# Antibody Fv mutants against a CopY family transcriptional regulator

The target was a CopY family transcriptional regulator from unclassified Theionarchaea.

Target sequence: MFQWHKFSPDEKGIKKILGPLESAIMQIMWEEEISSARDVYEIMRKKDKDTRRSTISIMMNRLCDRGLLDRRSEKGKGGDRYVYTVRIAKEEFSQAVVSKVMRGLLETFQDATLQYVRNHLSEKL

Starting Fv, numbered sequentially along each chain: VH: QVQLVQSGAEVKKPGSSVKVSCKASGGYFHVSSISWVRQAPGQGLEWMGGILILDDITNYAQKFQGRVTITADESTSTAYMELSSLRSEDTAVYYCARGRGSDNWTLLLVWGKGTTVTVSS VL: QSVLTQPPSVSAAPGQKVTISCSGSSSNIGSNSVSWYQQLPGTAPKLLIYDNKYRPSGIPDRFSGSKSGTSATLGITGLQTGDEADYYCGTADDSDGITMVFGGGTKLTVL

Predicted starting complex, target first:
Amino acid sequence: MFQWHKFSPDEKGIKKILGPLESAIMQIMWEEEISSARDVYEIMRKKDKDTRRSTISIMMNRLCDRGLLDRRSEKGKGGDRYVYTVRIAKEEFSQAVVSKVMRGLLETFQDATLQYVRNHLSEKL
Amino acid sequence: QVQLVQSGAEVKKPGSSVKVSCKASGGYFHVSSISWVRQAPGQGLEWMGGILILDDITNYAQKFQGRVTITADESTSTAYMELSSLRSEDTAVYYCARGRGSDNWTLLLVWGKGTTVTVSS
Amino acid sequence: QSVLTQPPSVSAAPGQKVTISCSGSSSNIGSNSVSWYQQLPGTAPKLLIYDNKYRPSGIPDRFSGSKSGTSATLGITGLQTGDEADYYCGTADDSDGITMVFGGGTKLTVL
Repeated sequence: MFQWHKFSPDEKGIKKILGPLESAIMQIMWEEEISSARDVYEIMRKKDKDTRRSTISIMMNRLCDRGLLDRRSEKGKGGDRYVYTVRIAKEEFSQAVVSKVMRGLLETFQDATLQYVRNHLSEKL
Repeated sequence: QVQLVQSGAEVKKPGSSVKVSCKASGGYFHVSSISWVRQAPGQGLEWMGGILILDDITNYAQKFQGRVTITADESTSTAYMELSSLRSEDTAVYYCARGRGSDNWTLLLVWGKGTTVTVSS
Repeated sequence: QSVLTQPPSVSAAPGQKVTISCSGSSSNIGSNSVSWYQQLPGTAPKLLIYDNKYRPSGIPDRFSGSKSGTSATLGITGLQTGDEADYYCGTADDSDGITMVFGGGTKLTVL
């Protein structure tokens, strides 16, 4: 289970849960599954020339601390480097967010939550 | 999710050349490596060479040096392998496979389905 | 002769365990991470193990890998008939520029 504490409903997509840079990194990592900070940096800088390598490394390590990525040392010719892998798949991330938000809504606003779901199920069918 | 789609089967005469394409979808082509691996009927896997796309650096197995050319086109996310001076021994299935551009040729993450090249008179 | 040496075949009954060895040298396995590939009949190879011992998503934990010195080992427990395939080890070789090398392959038969 990964750590998160804030839901920002007015943001787009997974930025509701993660900051803008964290969101961009996780979208890259869910596509790549295995990567390095160098490769993620090169992907990010193609869209934003102001991206810094050190910022990407710090944020990827923060995503590891939050339980979204795993990090491993790999010995190479130029010394040690980190390899990052996805710990929580995109589908698992979605399910975990829905579960936590819905649990909170049902605990606090059960009748309103159930009524909202009942009223909107027919629109999705 | 990364997928690799290869060009169709080829039948070639000895002495001619073949060029096989490998189009990537998903993922981030410009930071990838693309390797070419062949497999003759009933035989094992044989690495021919590969390209580090970001750096535009190619490495070739010594056996194929001088006959193989590997290139990539970032605008179409497509890699190519051209093998010249074909012989009957070049009859094989040719795979492209994607690795990480930051790695040393240790790992092929995703494989194409292969392109059969038959060299016969 | 392939640069990395594997036994040509191994066999065992369903539910049993096998190991497949891969022997190299200091210029390849001794210096580089090992990967393993499964090739089912009539299909392309598929990554099974990377960086000596890790499984990509979708590979069951009955597949394991290890490396010691210039040798690597693939372990398969709880054998199923669907595991009948050719298995290849692969790694980089640094001896004449950096290239990739494979073992000769091991045919697994599940009796």

All structures and binding outcomes here were computed, not measured.

## Light-chain Ser33Tyr/Tyr50Trp

Ser33 only grazed target Glu74, while framework Tyr50 lay against target Ile34 and hydrogen-bonded to Arg72. The mutant was predicted to bind far more tightly than the starting Fv and became the parent sequence.

Trp50 covered target Ile34, Val83 and Thr85, and Tyr33 rested on target Glu74 with a hydrogen bond to the Lys75 backbone. Heavy-chain Arg100 also gained a salt bridge to target Glu74. The larger rings probably buried more surface, though their contributions were not separated.

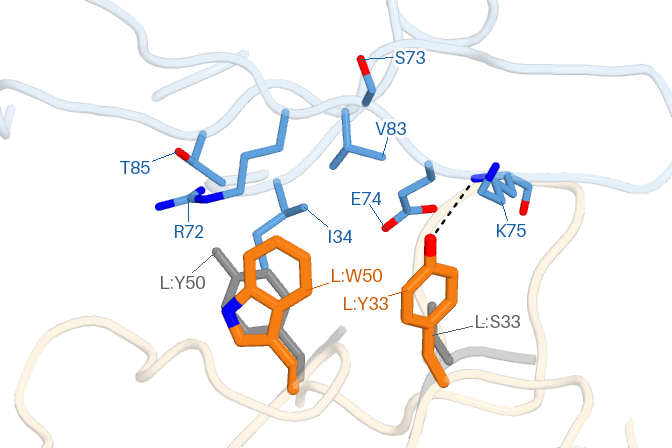
Light-chain Tyr50Trp and Ser33Tyr near target Ile34, Glu74 and Val83, with old side chains gray, new ones orange and target residues blue. In every panel, a dashed line is a polar contact in that particular model; some don't hold up in repeat predictions, and the text doesn't count them.

## Heavy-chain Gly26Glu/Arg100Tyr/Gly101Phe

Gly26 and Gly101 brushed target Glu31 and Asp39, respectively. Arg100, in CDR-H3, lay on target Ile34 and Val83 and paired with Glu74. These replacements brought a large loss in predicted affinity.

No reliable complex emerged. Losing the salt bridge or crowding a glycine position could have been responsible.

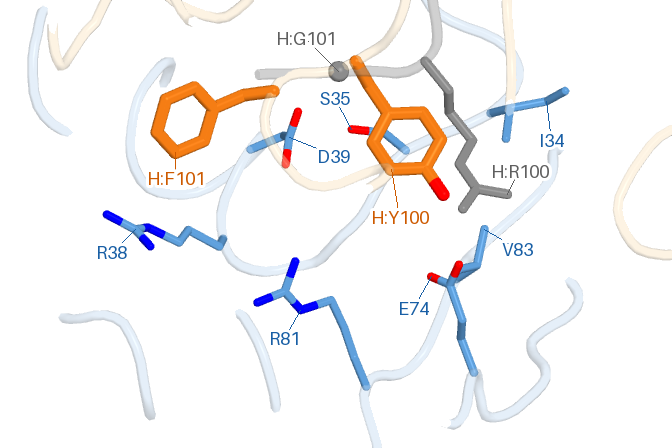
Heavy-chain Arg100Tyr and Gly101Phe with target Ile34, Asp39 and Glu74.

## Heavy-chain Leu54Tyr/Asp103Glu and light-chain Tyr33Asn

Leu54 touched target Glu42, Asp103 paired with target Arg81, and Tyr33 held target Glu74 and Lys75. The prediction was reduced binding.

Tyr54 added hydrogen bonds to target Glu42 and Arg45, but Glu103 found no stable partner and Asn33 made little contact. Heavy-chain Arg100 also left target Ile34 and Val83. These losses apparently outweighed the new bonds.

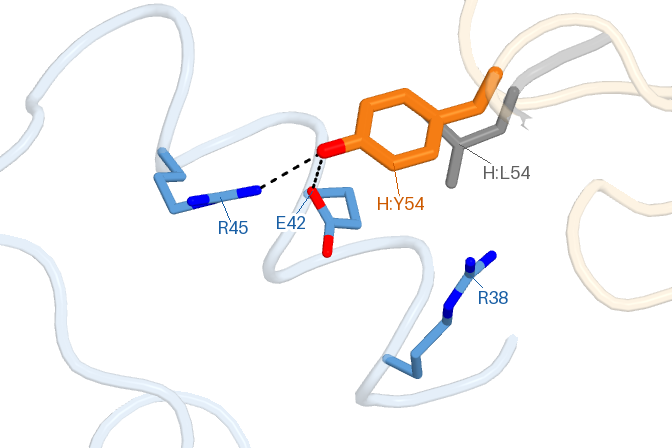
Heavy-chain Leu54Tyr with target Arg38, Glu42 and Arg45.

## Heavy-chain Gly26Glu/Tyr28Phe/Arg100Gln

Gly26 skimmed target Glu31, CDR-H1 Tyr28 nestled among target Ile28, Glu31, Glu32 and Ile43, and Arg100 paired with target Glu74. With these replacements, computed affinity was much lower.

Phe28 kept the packing but lost a backbone hydrogen bond to target Glu32. Glu26 sat near target Glu31, and Gln100 retained only target Ile34. Repulsion between acids and the missing salt bridge were plausible causes.

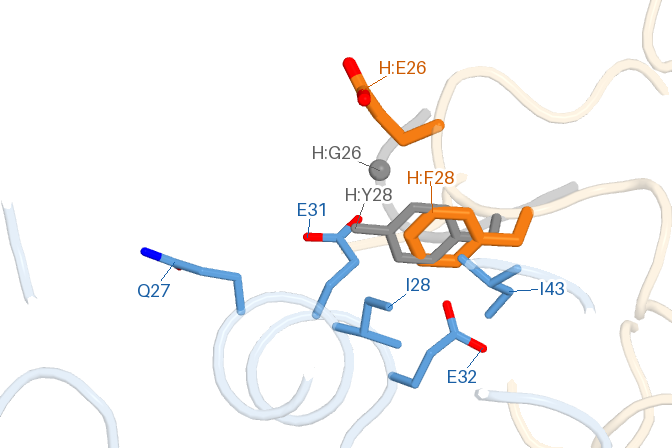
Heavy-chain Tyr28Phe and Gly26Glu with target Ile28, Glu31, Glu32 and Ile43.

## Heavy-chain Arg100Asp/Ser102Ala and light-chain Trp50Phe

Arg100 and Trp50 shared target Ile34 and Val83, while Ser102 hydrogen-bonded to target Arg38 and Asp39. This mutant was predicted to bind far less tightly than the parent sequence.

Its placement was uncertain, so contacts could not explain the result. Chemically, it reversed a charge near target Glu74, removed a hydroxyl and shrank a ring.

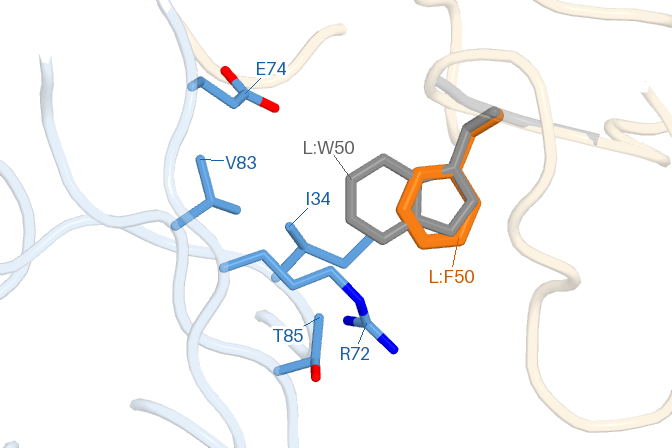
Light-chain Trp50Phe, laid onto the parent sequence's pose, with target Ile34, Val83 and Thr85.

## Heavy-chain Gly27Glu and light-chain Tyr33Asn/Asp51Leu

The Gly27 backbone hydrogen-bonded to target Glu31, Tyr33 rested on target Glu74, and CDR-L2 Asp51 sat close to that same acid. The model gave a gain in affinity, and this mutant became the parent sequence.

The Fv shifted on the target. Glu27 formed a salt bridge with target Lys47, Leu51 settled against target Ile34, Arg72 and Val83, and Asn33 made only faint contact. Leucine probably helped by exchanging charge repulsion for hydrophobic packing, though the new salt bridge may also have contributed.

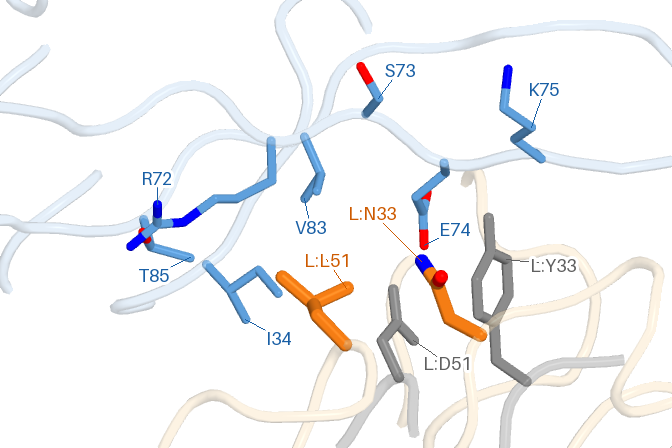
Light-chain Asp51Leu and Tyr33Asn with target Ile34, Arg72, Glu74 and Val83.

## Heavy-chain Ser102Arg and light-chain Leu51Asp

Ser102 now hydrogen-bonded to target Ser36 and Asp39, with backbone bonds to Asp39 and Arg81. Leu51 covered target Ile34, Arg72 and Val83. Predicted binding was sharply reduced.

Arg102 landed near target Arg38, Arg53 and Arg81, while Asp51 faced target Glu74 again. Both replacements gave up contacts and brought like charges together, which likely explained the drop.

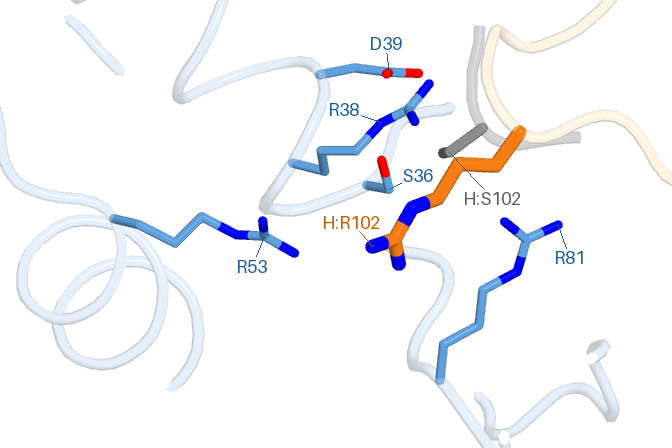
Heavy-chain Ser102Arg with target Arg38, Asp39, Arg53 and Arg81.

## Heavy-chain Tyr28Val/Ser102Arg

Tyr28 hydrogen-bonded to target Glu31 and leaned on Glu32 and Ile43, while Ser102 bonded to target Ser36 and Asp39. Once both were replaced, modelled affinity was far lower.

Val28 kept the same neighbors without the hydrogen bond. Arg102 again met target Arg38 and lost serine's bonds. Its presence in both this mutant and the previous one suggested that a long, positive side chain suited this spot poorly.

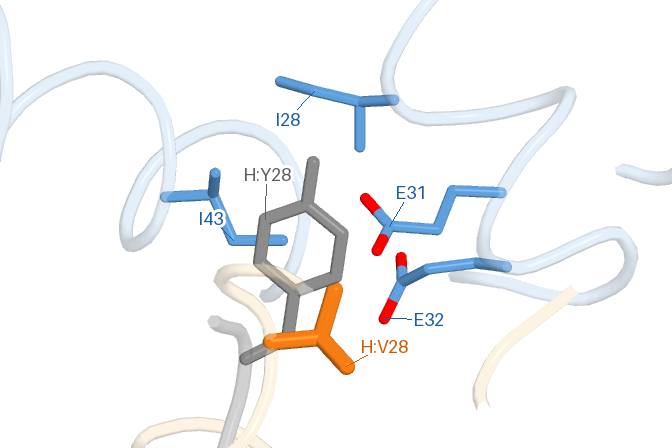
Heavy-chain Tyr28Val with target Glu31, Glu32 and Ile43.

## Light-chain Asn33Tyr/Leu51Asp/Pro56Arg

Asn33 grazed target Ser73 and Glu74, Leu51 covered the patch around target Ile34, and Pro56 brushed target Glu33. The mutant was predicted to bind less tightly than the parent sequence.

Tyr33 recovered its earlier contacts and Arg56 formed a salt bridge with target Glu33, but Asp51 pressed against target Glu74. The added contacts apparently could not offset leucine's removal, further suggesting that position 51 mattered.

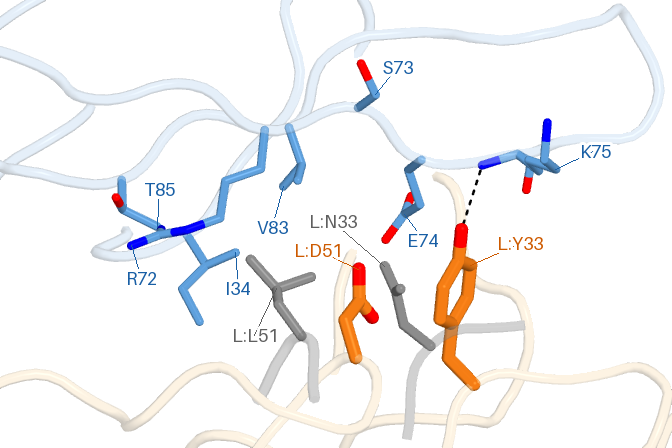
Light-chain Leu51Asp and Asn33Tyr with target Ile34, Glu74, Lys75 and Val83.

## Heavy-chain Tyr28Lys/Arg98Lys and light-chain Leu51Tyr

Tyr28 bonded to target Glu31, Arg98 paired with target Glu32, and Leu51 lay on target Ile34, Arg72 and Val83. A large loss of affinity was predicted.

The Fv could not be placed with confidence, leaving the cause unresolved. Lysine lacks tyrosine's flat ring and arginine's forked tip, and Tyr51 may have been too bulky.

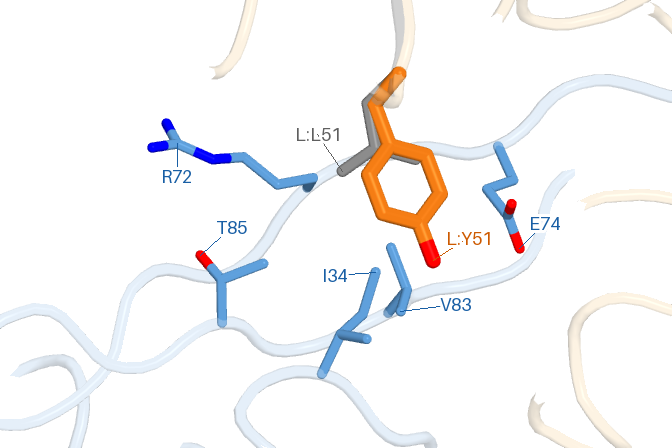
Light-chain Leu51Tyr, laid onto the parent sequence's pose, with target Ile34, Arg72 and Val83.

## Heavy-chain Gly101Arg and light-chain Pro56His

The Gly101 backbone hydrogen-bonded to target Asp39, and Pro56 had little contact with target Glu33. These replacements were predicted to reduce binding greatly.

Arg101 paired with target Asp39 but approached Arg38, while His56 stayed peripheral. The Fv shifted, breaking the salt bridge between heavy-chain Asp55 and target Arg38, along with hydrogen bonds from heavy-chain Tyr28 and Ser102. Accommodating arginine probably cost more than its salt bridge returned.

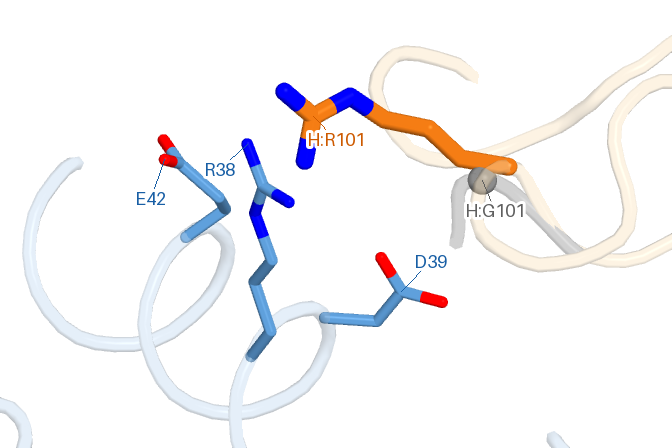
Heavy-chain Gly101Arg with target Arg38, Asp39 and Glu42.

## Heavy-chain Tyr28Thr/Val31Arg/Leu54Glu

These residues faced the target's helices: Tyr28 touched Glu31, Glu32 and Ile43, Val31 touched Asp39, Glu42 and Ile43, and Leu54 touched Glu42. With all three replaced, computed affinity was much lower.

No dependable structure resulted. The lost ring, crowding at position 31 and an acid beside target Glu42 were all possible causes.

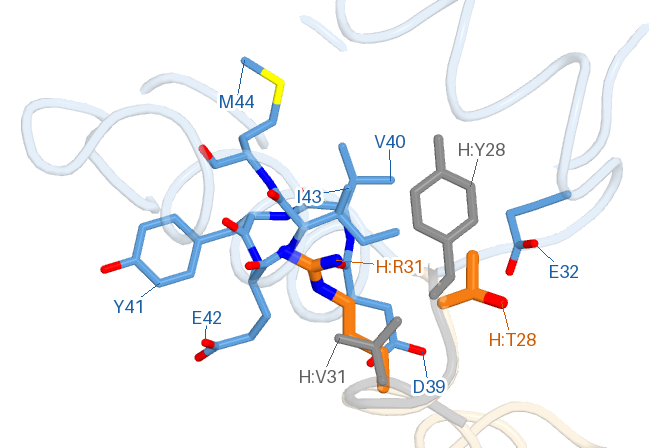
Heavy-chain Val31Arg and Tyr28Thr, laid onto the parent sequence's pose, with target Glu32, Asp39, Glu42 and Ile43.

## Light-chain Ser31Asp/Asn33Asp/Trp50Tyr

Ser31 skimmed target Lys75, Asn33 skimmed target Ser73 and Glu74, and Trp50 covered target Glu33, Ile34 and Thr85. The mutant was predicted to bind more weakly than the parent sequence.

Asp31 formed no salt bridge, and Asp33 bonded to the target Lys75 backbone but sat against Glu74. Tyr50 regained its bond to target Arg72, while heavy-chain Arg100 slipped off target Ile34 and Val83. Repulsion and reduced packing likely contributed.

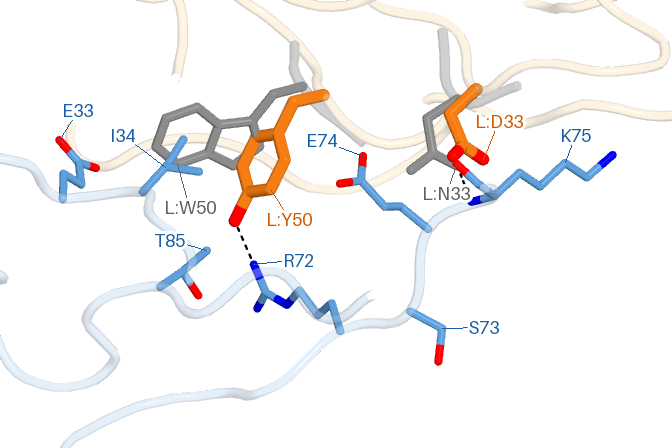
Light-chain Trp50Tyr and Asn33Asp with target Ile34, Arg72, Glu74 and Lys75.

## Heavy-chain Val31His/Gly101Tyr and light-chain Asn33Thr

Val31 and Gly101 both contacted target Asp39, while Asn33 lay loosely beside target Glu74. The model gave a steep loss in affinity.

The binding arrangement was again uncertain. Every mutant that enlarged Gly101 had fared much worse in the predictions, hinting at limited room, although each carried other replacements.

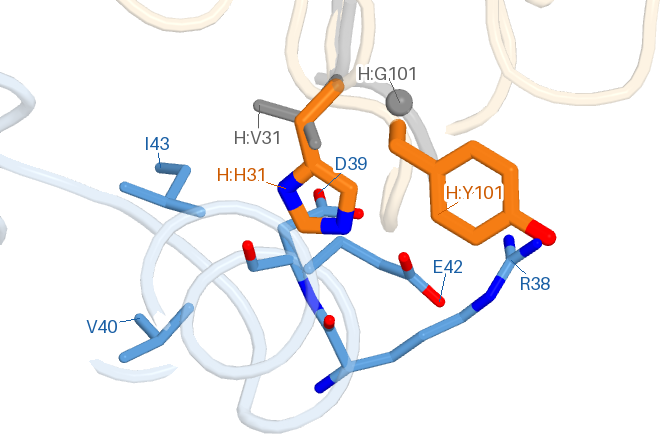
Heavy-chain Val31His and Gly101Tyr, laid onto the parent sequence's pose, with target Asp39, Glu42 and Ile43.

## The best design and what the target favored

The best design carried heavy-chain Gly27Glu and light-chain Ser33Asn/Tyr50Trp/Asp51Leu. Its interface was confidently modelled, and it was predicted to bind far more tightly than the starting Fv.

Final sequence: VH: QVQLVQSGAEVKKPGSSVKVSCKASGEYFHVSSISWVRQAPGQGLEWMGGILILDDITNYAQKFQGRVTITADESTSTAYMELSSLRSEDTAVYYCARGRGSDNWTLLLVWGKGTTVTVSS VL: QSVLTQPPSVSAAPGQKVTISCSGSSSNIGSNNVSWYQQLPGTAPKLLIWLNKYRPSGIPDRFSGSKSGTSATLGITGLQTGDEADYYCGTADDSDGITMVFGGGTKLTVL

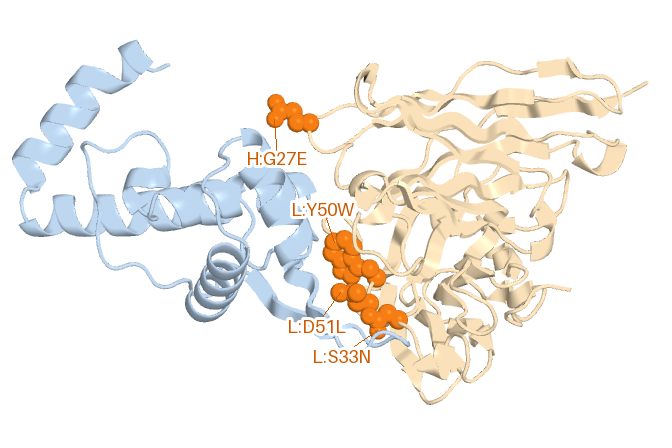
The final complex, with the target pale blue, the Fv pale orange and side chains differing from the start as orange spheres.

Because replacements always came in groups, individual preferences remained inferences. The predictions favored hydrophobic cover over target Ile34, Val83 and Thr85, supplied by light-chain Trp50 and Leu51 together with heavy-chain Arg100, which also paired with target Glu74. Light-chain position 33 seemed more permissive.

Along the target's helices, they favored an aromatic hydrogen-bond donor at heavy-chain Tyr28 and modest nonpolar side chains at heavy-chain Val31 and Leu54. Heavy-chain Glu27, Asp55 and Arg98 supplied complementary charges for target Lys47, Arg38 and Glu32, respectively. Beside target Asp39, small residues were preferred, with heavy-chain Gly101 and Ser102 providing hydrogen bonds.

The predictions argued against acids at light-chain positions 33 and 51 near target Glu74, an acid at heavy-chain position 26, and bulky or positive side chains at heavy-chain positions 101 and 102. They also disfavored giving up heavy-chain Tyr28 or Arg100.